User: The target is the transposase IS111A/IS1328/IS1533 N-terminal domain-containing protein from Rhodobacterales.

Target sequence: MNGKFSEVDRTNIIALEVSKASLTVHRLPEDQQITILKTVTAIKRLLKPASKDRTTSVICEASGGYERSVLERCFDLELPVHCAHGTQTRNFAQYLGLSTNTDAIDARMLALFAANS

Starting minibinder: MSEETKKLLKKVKEFWKKNGLYVETEFEALEKYAKRKTLKEVKKFLRRFGDFKAGKKAEEFHEVLN

Predicted structure:
Amino acid sequence: MNGKFSEVDRTNIIALEVSKASLTVHRLPEDQQITILKTVTAIKRLLKPASKDRTTSVICEASGGYERSVLERCFDLELPVHCAHGTQTRNFAQYLGLSTNTDAIDARMLALFAANS
Amino acid sequence: MSEETKKLLKKVKEFWKKNGLYVETEFEALEKYAKRKTLKEVKKFLRRFGDFKAGKKAEEFHEVLN
């Protein structure tokens, strides 16, 4: 059976801006964004397909411990994750001349940070 | 978790701290993962993890895993 055709190899990035109750998810290269609840079910639904794709990278930012559930789910799925210090991402945003004032802007900035790191 | 795995994770922690990569919650999650794995499995995962996490320092990180 040869129903599968050649796929374009590309690096896929899932950037997660973590709050207490929700995740703002930004995907590259699609440049698309959604918000999901920070529940075990929602996180697994988001990440399980990505765990099958070795070209997918996950980045989040340390957020006073709110990131723990996301990190644990990534490890459960053997999905590599980079948890960045806020100072690194702030310095990157400043280098690019960006102002990060909302979850949407922060999630996109994290995705760009991962793409350029 | 085996003593060999504990030694490995201590080296990883030290490397992450030295290179500005250490986040406590991330390392705690790694420890939790490692409790259910053999040394070989942890090294294999950490090589993949280091390619992403350590960036340009990935080669140095891989030496820590040897």

All structures and effects on binding here are computed, not measured.

The first variant is R48D. The binder's R48, in helix 3, lies against the target's P80 and like-charged R54, and hydrogen-bonds to the backbone of its E78. Briefly: R48D and binding?

Expert: No real effect is predicted. D48 gives up the arginine's contacts and forms a salt bridge with target R54, while binder G20 gains a backbone hydrogen bond to target Q88. The gains probably offset the losses. The starting sequence remains the working design.

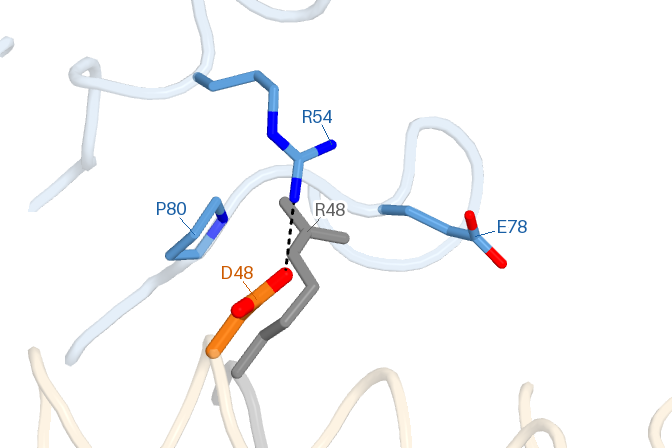
R48D beside target R54, E78 and P80, with the old side chain gray, the new one orange and target residues blue. These views use one predicted model apiece and draw its polar contacts as dashes; the discussion ignores those that don't recur across predictions.

User: Next is L21F/R48K, which changes that arginine along with binder L21, a loop residue grazing target H82 and H85. Does the pair improve binding, or is it a liability?

Expert: It's a predicted liability, and is dropped. F21 finds no stable contact. K48 keeps the interactions with target E78 and P80 but no longer rests against R54. This variant alone cannot show which substitution is responsible.

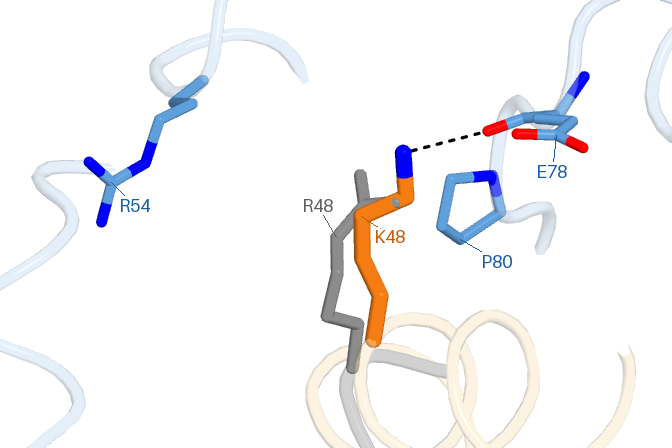
R48K with target R54, E78 and P80.

User: Binder L30, in helix 2, touches target F75, while binder V42, in helix 3, has no lasting target contact. Tell me whether L30M/V42I gains or loses affinity.

Expert: It gains predicted affinity and becomes the working design. M30 still touches target F75, and I42 stays out of the interface, so the contacts don't explain the gain. Flexible methionine may fit the ring better, or isoleucine may fill out the binder's own packing, but neither can be credited separately.

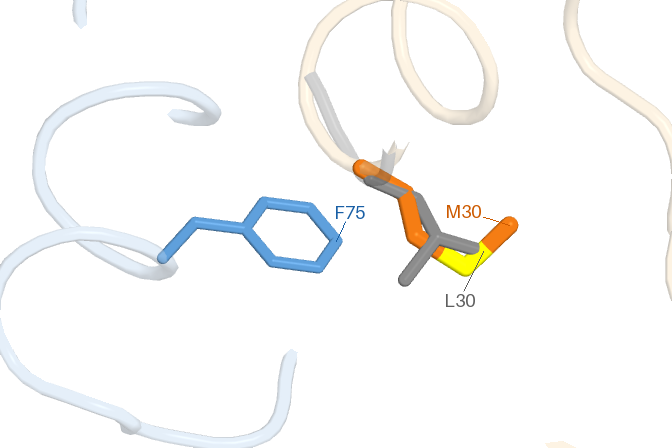
L30M beside target F75.

User: R48Q/F52Y replaces the arginine near target R54 and also binder F52, which reaches from helix 3 to target S57, V58, V81 and H82. What does that do to binding?

Expert: It impairs predicted binding, so neither is kept. Q48 hydrogen-bonds to target R54 but loses E78 and P80. Y52 hydrogen-bonds to the backbone of target T56 and lies against S57 and P80, leaving V58, V81 and H82. Both trade some packing for a new polar contact, which may be a poor exchange at either site.

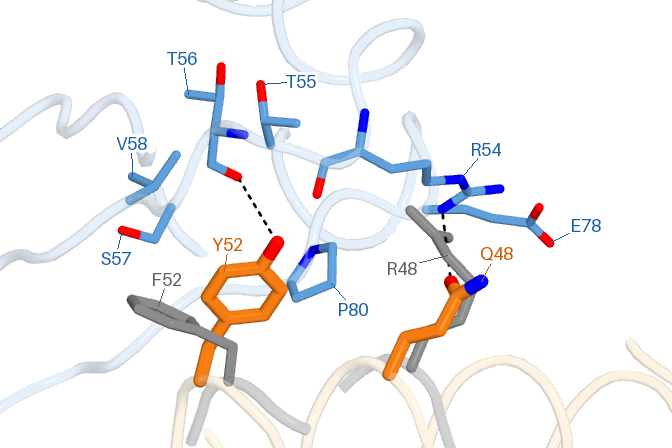
R48Q/F52Y with target R54, T56, S57, V58, E78 and P80.

User: Now take R48K alone, where the arginine touches target R54, E78 and P80. Is it an improvement or a liability?

Expert: A liability, by the prediction, and R48 stays. K48 retains only target P80. Farther away, binder V23 loses target H85, and binder E26 loses its contact with target L71 and its hydrogen bond to the C83 backbone. In both lysine variants a positive charge remains near target R54 without arginine's fuller packing, which may be why lysine fares worse than the salt-bridging aspartate.

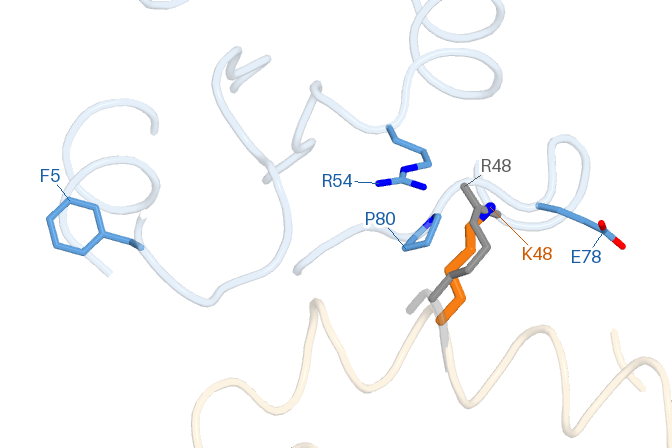
R48K with target F5, R54, E78 and P80.

User: Binder F45, in helix 3, nestles among target F75, E78, L79 and P80. Does the F45P variant gain or lose affinity?

Expert: It loses a great deal of predicted affinity and is discarded. No reliable bound arrangement emerges, so there are no new contacts to describe. Proline removes the aromatic ring and lacks the backbone NH that a helix uses for hydrogen bonding, so both interface and fold could suffer.

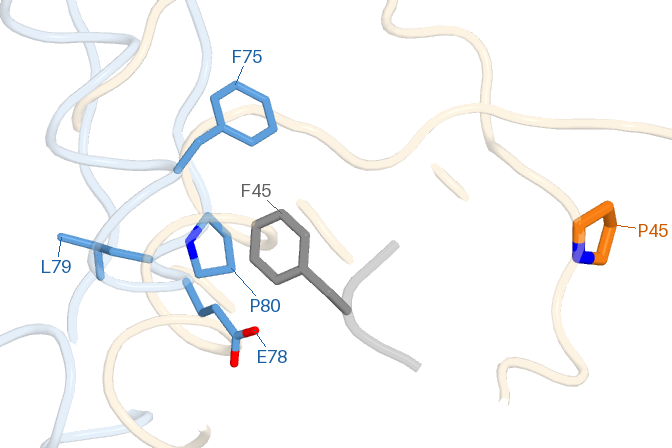
F45P laid onto the working design's pose, with target F75, E78, L79 and P80.

User: One helical turn along, binder F49 presses against target F75 and V81. In short, how does F49V affect binding?

Expert: It improves modelled binding, and joins L30M/V42I in the working design. V49 touches target P80 instead. In the binder's loop, G20 gains a backbone hydrogen bond to target Q88, and V23 reaches target A62. Removing a bulky, rigid ring may let the binder settle better across the surface.

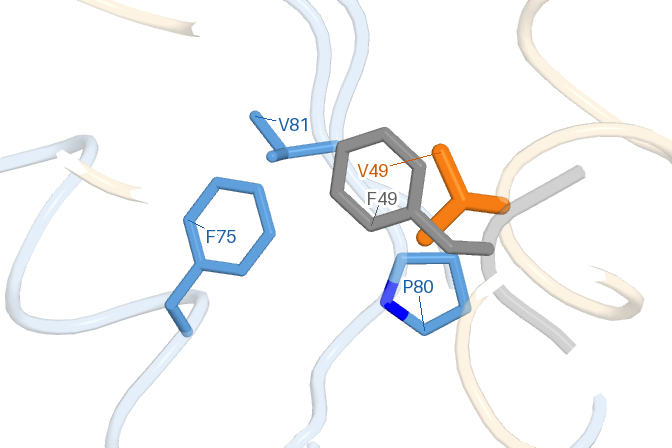
F49V with target F75, P80 and V81.

User: In A29D/F45K, the helix 2 alanine being replaced sits against target L71, E72 and F75, and the phenylalanine against target F75, E78, L79 and P80. Does this help binding or hurt it?

Expert: It is predicted to hurt badly, and is rejected. The variant has no dependable placement on the target. Aspartate would bring a negative charge near target E72, and lysine would put a charge on a largely nonpolar patch. Either could be damaging.

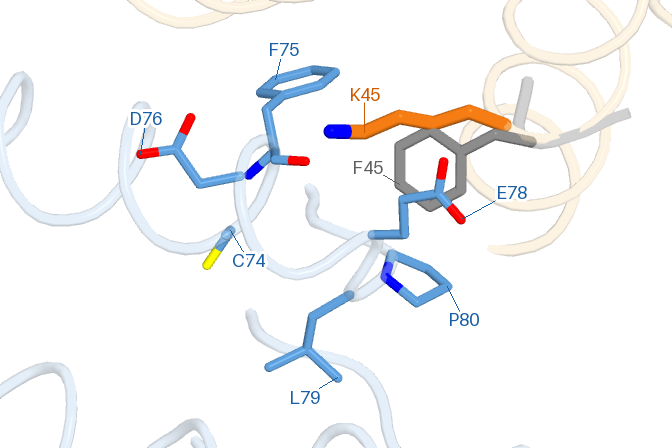
F45K laid onto the working design's pose, with target C74, F75, D76, E78, L79 and P80.

User: Binder V49 now rests on target P80. Tell me whether V49M raises or lowers affinity.

Expert: Neither; predicted affinity is about unchanged, and V49 stays. M49 touches target F75 and V81, as phenylalanine does at this position. Since methionine matches valine, the drawback of phenylalanine seems to be its bulk or rigidity rather than which residues it meets.

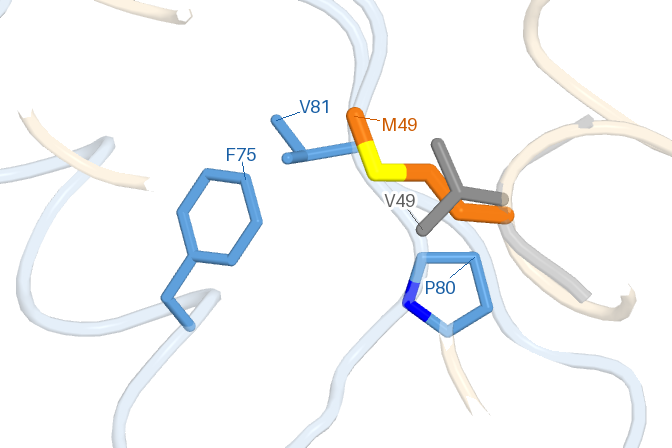
V49M with target F75, P80 and V81.

User: In the working design, F52 spreads across target S57, V58, I59, V81, H82 and A114. Briefly: F52A and binding?

Expert: Essentially no computed effect, so F52 is retained. A52 only brushes target S57, P80 and H82, and binder V49 loses target P80. The contacts don't explain why so much packing can go at no clear cost. A residue can look central and still be replaceable.

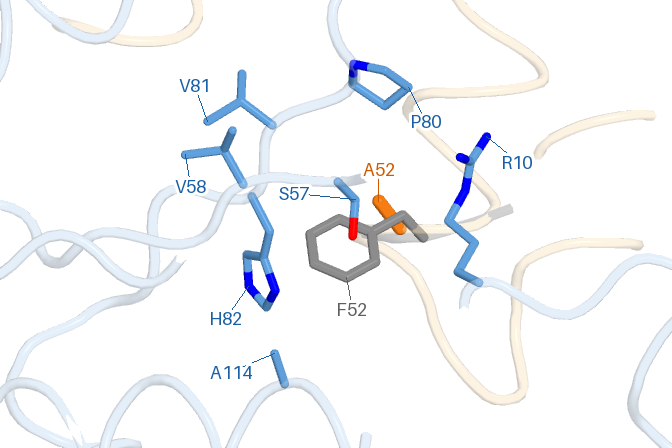
F52A with target S57, V58, P80, V81, H82 and A114.

User: Binder E26, in helix 2, lies against target L71 and C83 and hydrogen-bonds to the C83 backbone. Does E26K improve binding, or is it a liability?

Expert: It's a severe predicted liability, and is not kept. K26 touches target F75 and bonds to the V81 backbone, and the binder shifts. Its D51 picks up target H82 and its K53 reaches target S117, but binder G20, V49 and F52 lose target Q88, P80 and S57, respectively. Lysine's side chain donates hydrogen bonds where glutamate's accepts them, so it probably cannot anchor the binder in the same place.

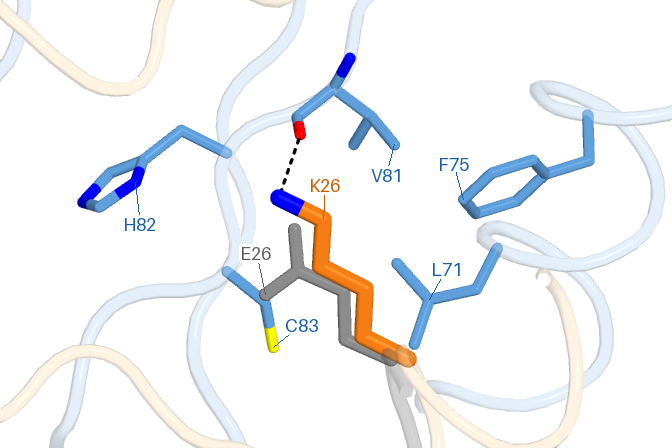
E26K with target L71, F75, V81, H82 and C83.

User: Binder R36, in helix 2, forms a salt bridge with target D76. Is affinity gained or lost with R36E?

Expert: Neither; expected affinity is much the same, and R36 remains. E36 has no persistent partner on the target. The bridge may be exposed to water and worth little, with glutamate free to turn away from the like charge.

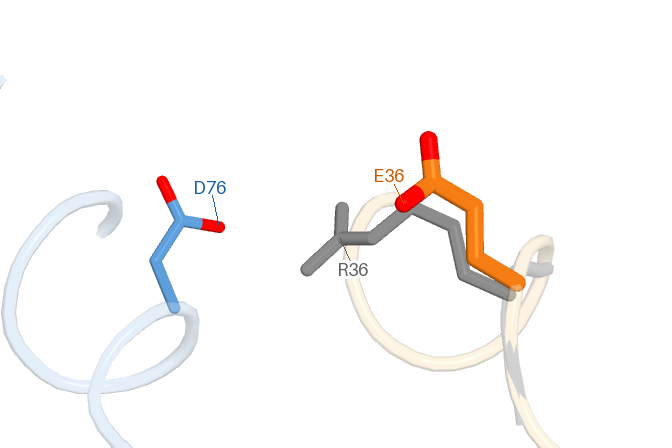
R36E beside target D76.

User: Y22H/E26Q changes the binder's loop tyrosine, which makes a backbone hydrogen bond to target H85, and the glutamate at target L71 and C83. What happens to binding?

Expert: Predicted binding is greatly impaired, and the pair is dropped. H22 loses the bond to target H85 and merely skims H82. Q26 touches target F75 and C83 and bonds to the V81 and C83 backbones, but leaves L71. The loosened loop or the loss of glutamate's charge could be responsible; the variant doesn't separate them.

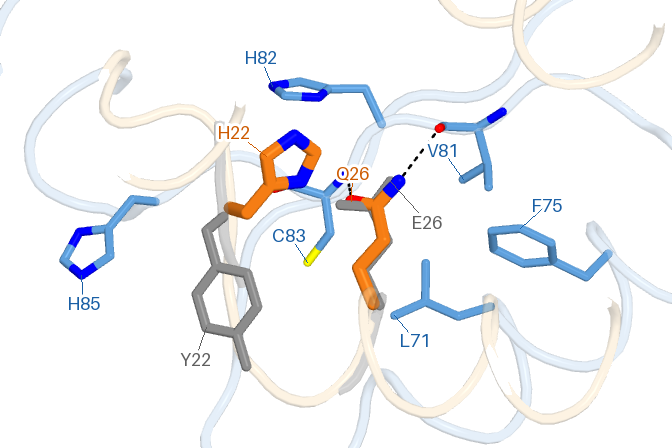
Y22H/E26Q with target L71, F75, V81, H82, C83 and H85.

User: Binder E28, in helix 2, forms a salt bridge with target R68, and binder K53, in helix 3, leans on target H82. Is E28S/K53D a benefit or a liability?

Expert: A large liability in the prediction, so the working design stands. S28 hydrogen-bonds to target R68, and D53 both touches and hydrogen-bonds to target H82. Meanwhile, binder G20 loses target Q88 and binder E26 loses target L71. The new bonds apparently fail to make up for what is lost, though neither substitution can be blamed alone.

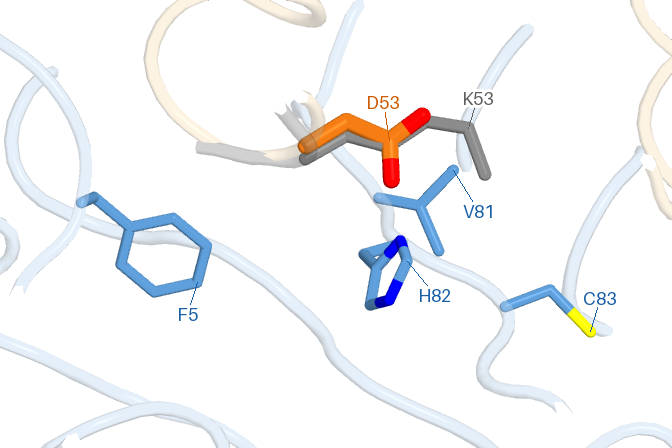
K53D with target F5, V81, H82 and C83.

User: F45D replaces the binder's ring on target F75, E78, L79 and P80. Tell me whether that variant gains or loses affinity.

Expert: Its computed affinity falls sharply, and F45 stays. D45 loses the packing and sits near the like charge of target E78. Binder Y33 also loses its hydrogen bond to that glutamate, and binder V49 parts from target P80. Together with the proline and lysine variants, this suggests that the position needs a substantial hydrophobic side chain.

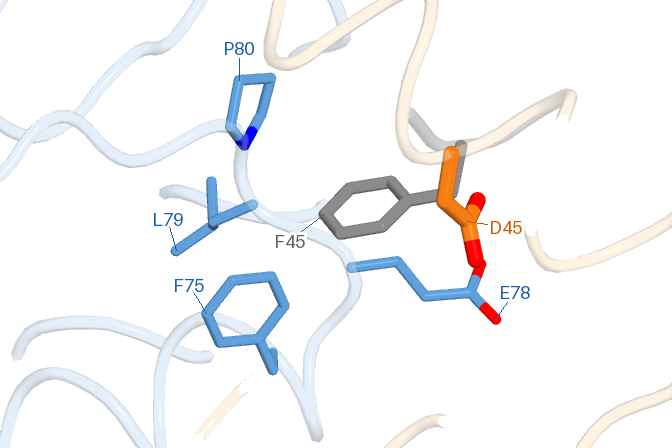
F45D with target F75, E78, L79 and P80.

User: K53R keeps the positive charge where the binder's lysine meets target H82. Briefly, what is its effect on binding?

Expert: It impairs predicted binding and is set aside. R53 still lies against target H82, while binder F52 gains target P80 and loses I59. The larger guanidinium group may fit less well, but these small contact changes don't clearly explain the loss, especially as F52A is tolerated.

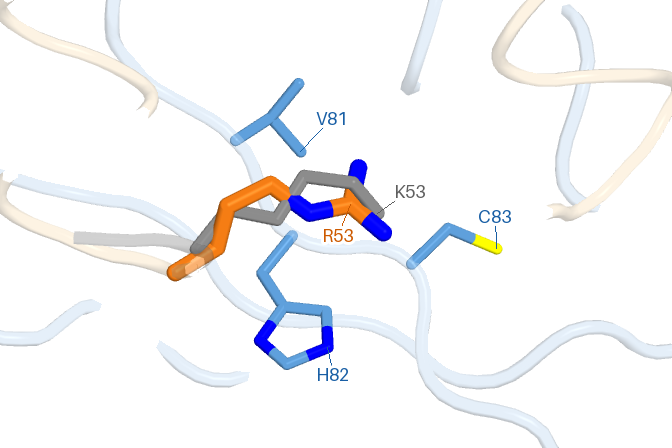
K53R with target V81, H82 and C83.

User: E28D/Y33Q shortens the acid paired with target R68 and replaces binder Y33, in helix 2, which lies on target F75 and E78 and hydrogen-bonds to the latter. Does it improve binding, or is it a liability?

Expert: It's a major predicted liability, and is rejected. D28 keeps the salt bridge, while Q33 keeps target F75 but loses E78. Binder R36 loses its bridge to target D76. Binder E26 picks up target F75 and H82, and binder K53 gains a hydrogen bond to that histidine. Losing the tyrosine's ring and hydroxyl is a plausible cause, though it is not isolated here.

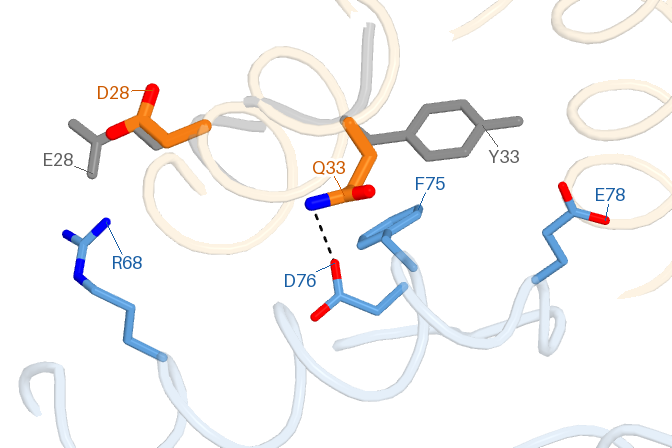
E28D/Y33Q with target R68, F75, D76 and E78.

User: T25Y/E28D shortens the same acid and replaces binder T25, in helix 2, which touches and hydrogen-bonds to target E67. Does affinity rise or fall?

Expert: Neither; modelled affinity is about level, and the pair is not adopted. Y25 lies against target G64, G65 and R68, while D28 holds no stable contact. The new packing may compensate for the lost polar interactions. Tolerance of E28D here also points toward Y33Q in the previous variant, without proving it.

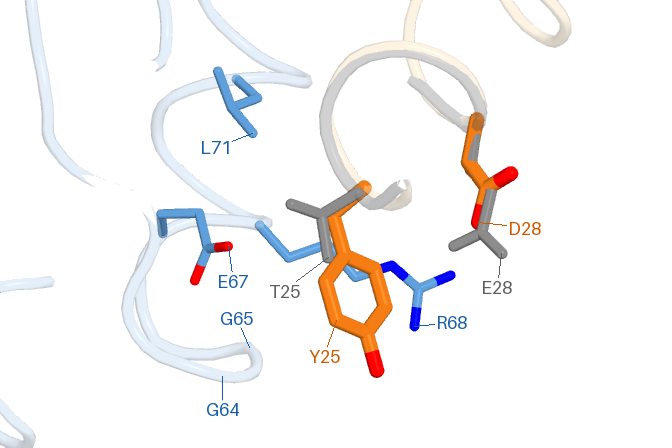
T25Y/E28D with target G64, G65, E67, R68 and L71.

User: Y22F/K37E alters two binder loop residues: Y22, with its backbone hydrogen bond to target H85, and K37, with its salt bridge to target E78. How does binding respond?

Expert: No appreciable change is predicted, and the working design stays as it is. F22 preserves the backbone bond, which needs no tyrosine hydroxyl. E37 now sits near the like charge of target E78, perhaps tolerated because a loop can flex and water screens the repulsion.

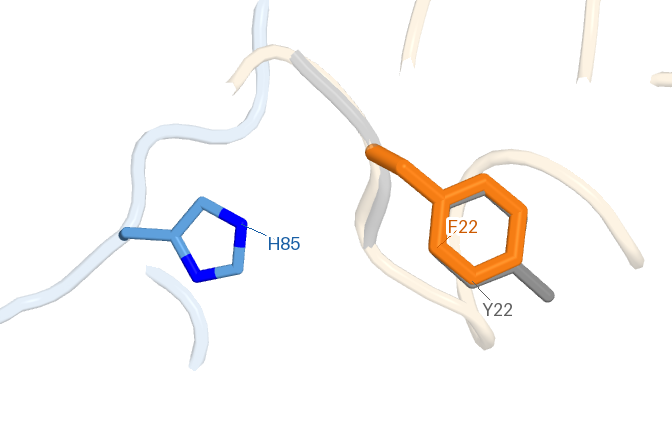
Y22F beside target H85.

User: Which design comes out best overall?

Expert: The working design carrying L30M/V42I/F49V. It is predicted to bind far better than the starting minibinder, and its interface is modelled with confidence.

Final sequence: MSEETKKLLKKVKEFWKKNGLYVETEFEAMEKYAKRKTLKEIKKFLRRVGDFKAGKKAEEFHEVLN

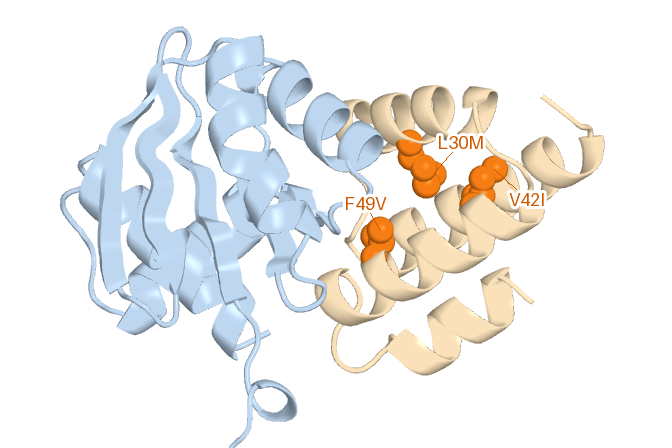
The whole final complex, with the target pale blue, the binder pale orange and the L30M/V42I/F49V side chains as orange spheres.

User: What does this target want from a binder?

Expert: The predictions favor hydrophobic cover over the target's L71, F75, L79 and P80, supplied by binder helices 2 and 3. Single substitutions point most clearly to binder F45, a large nonpolar ring on that patch, and binder E26, a hydrogen-bond acceptor for the backbone of target C83. A small A29, an aromatic Y33 and an aromatic residue at binder position 22 that preserves the backbone bond to target H85 also look useful, though that evidence comes from paired substitutions.

At binder position 49, valine or methionine is favored over phenylalanine, and M30 with I42 is favored as a pair. Position 48 does better with arginine or aspartate than with lysine, whereas position 53 prefers lysine to arginine, so conserving charge is not enough. The binder's F52 and the salt bridges from its R36 and K37 appear dispensable.

The predictions argue most strongly against proline or a charged side chain at binder position 45 and against reversing the charge at position 26.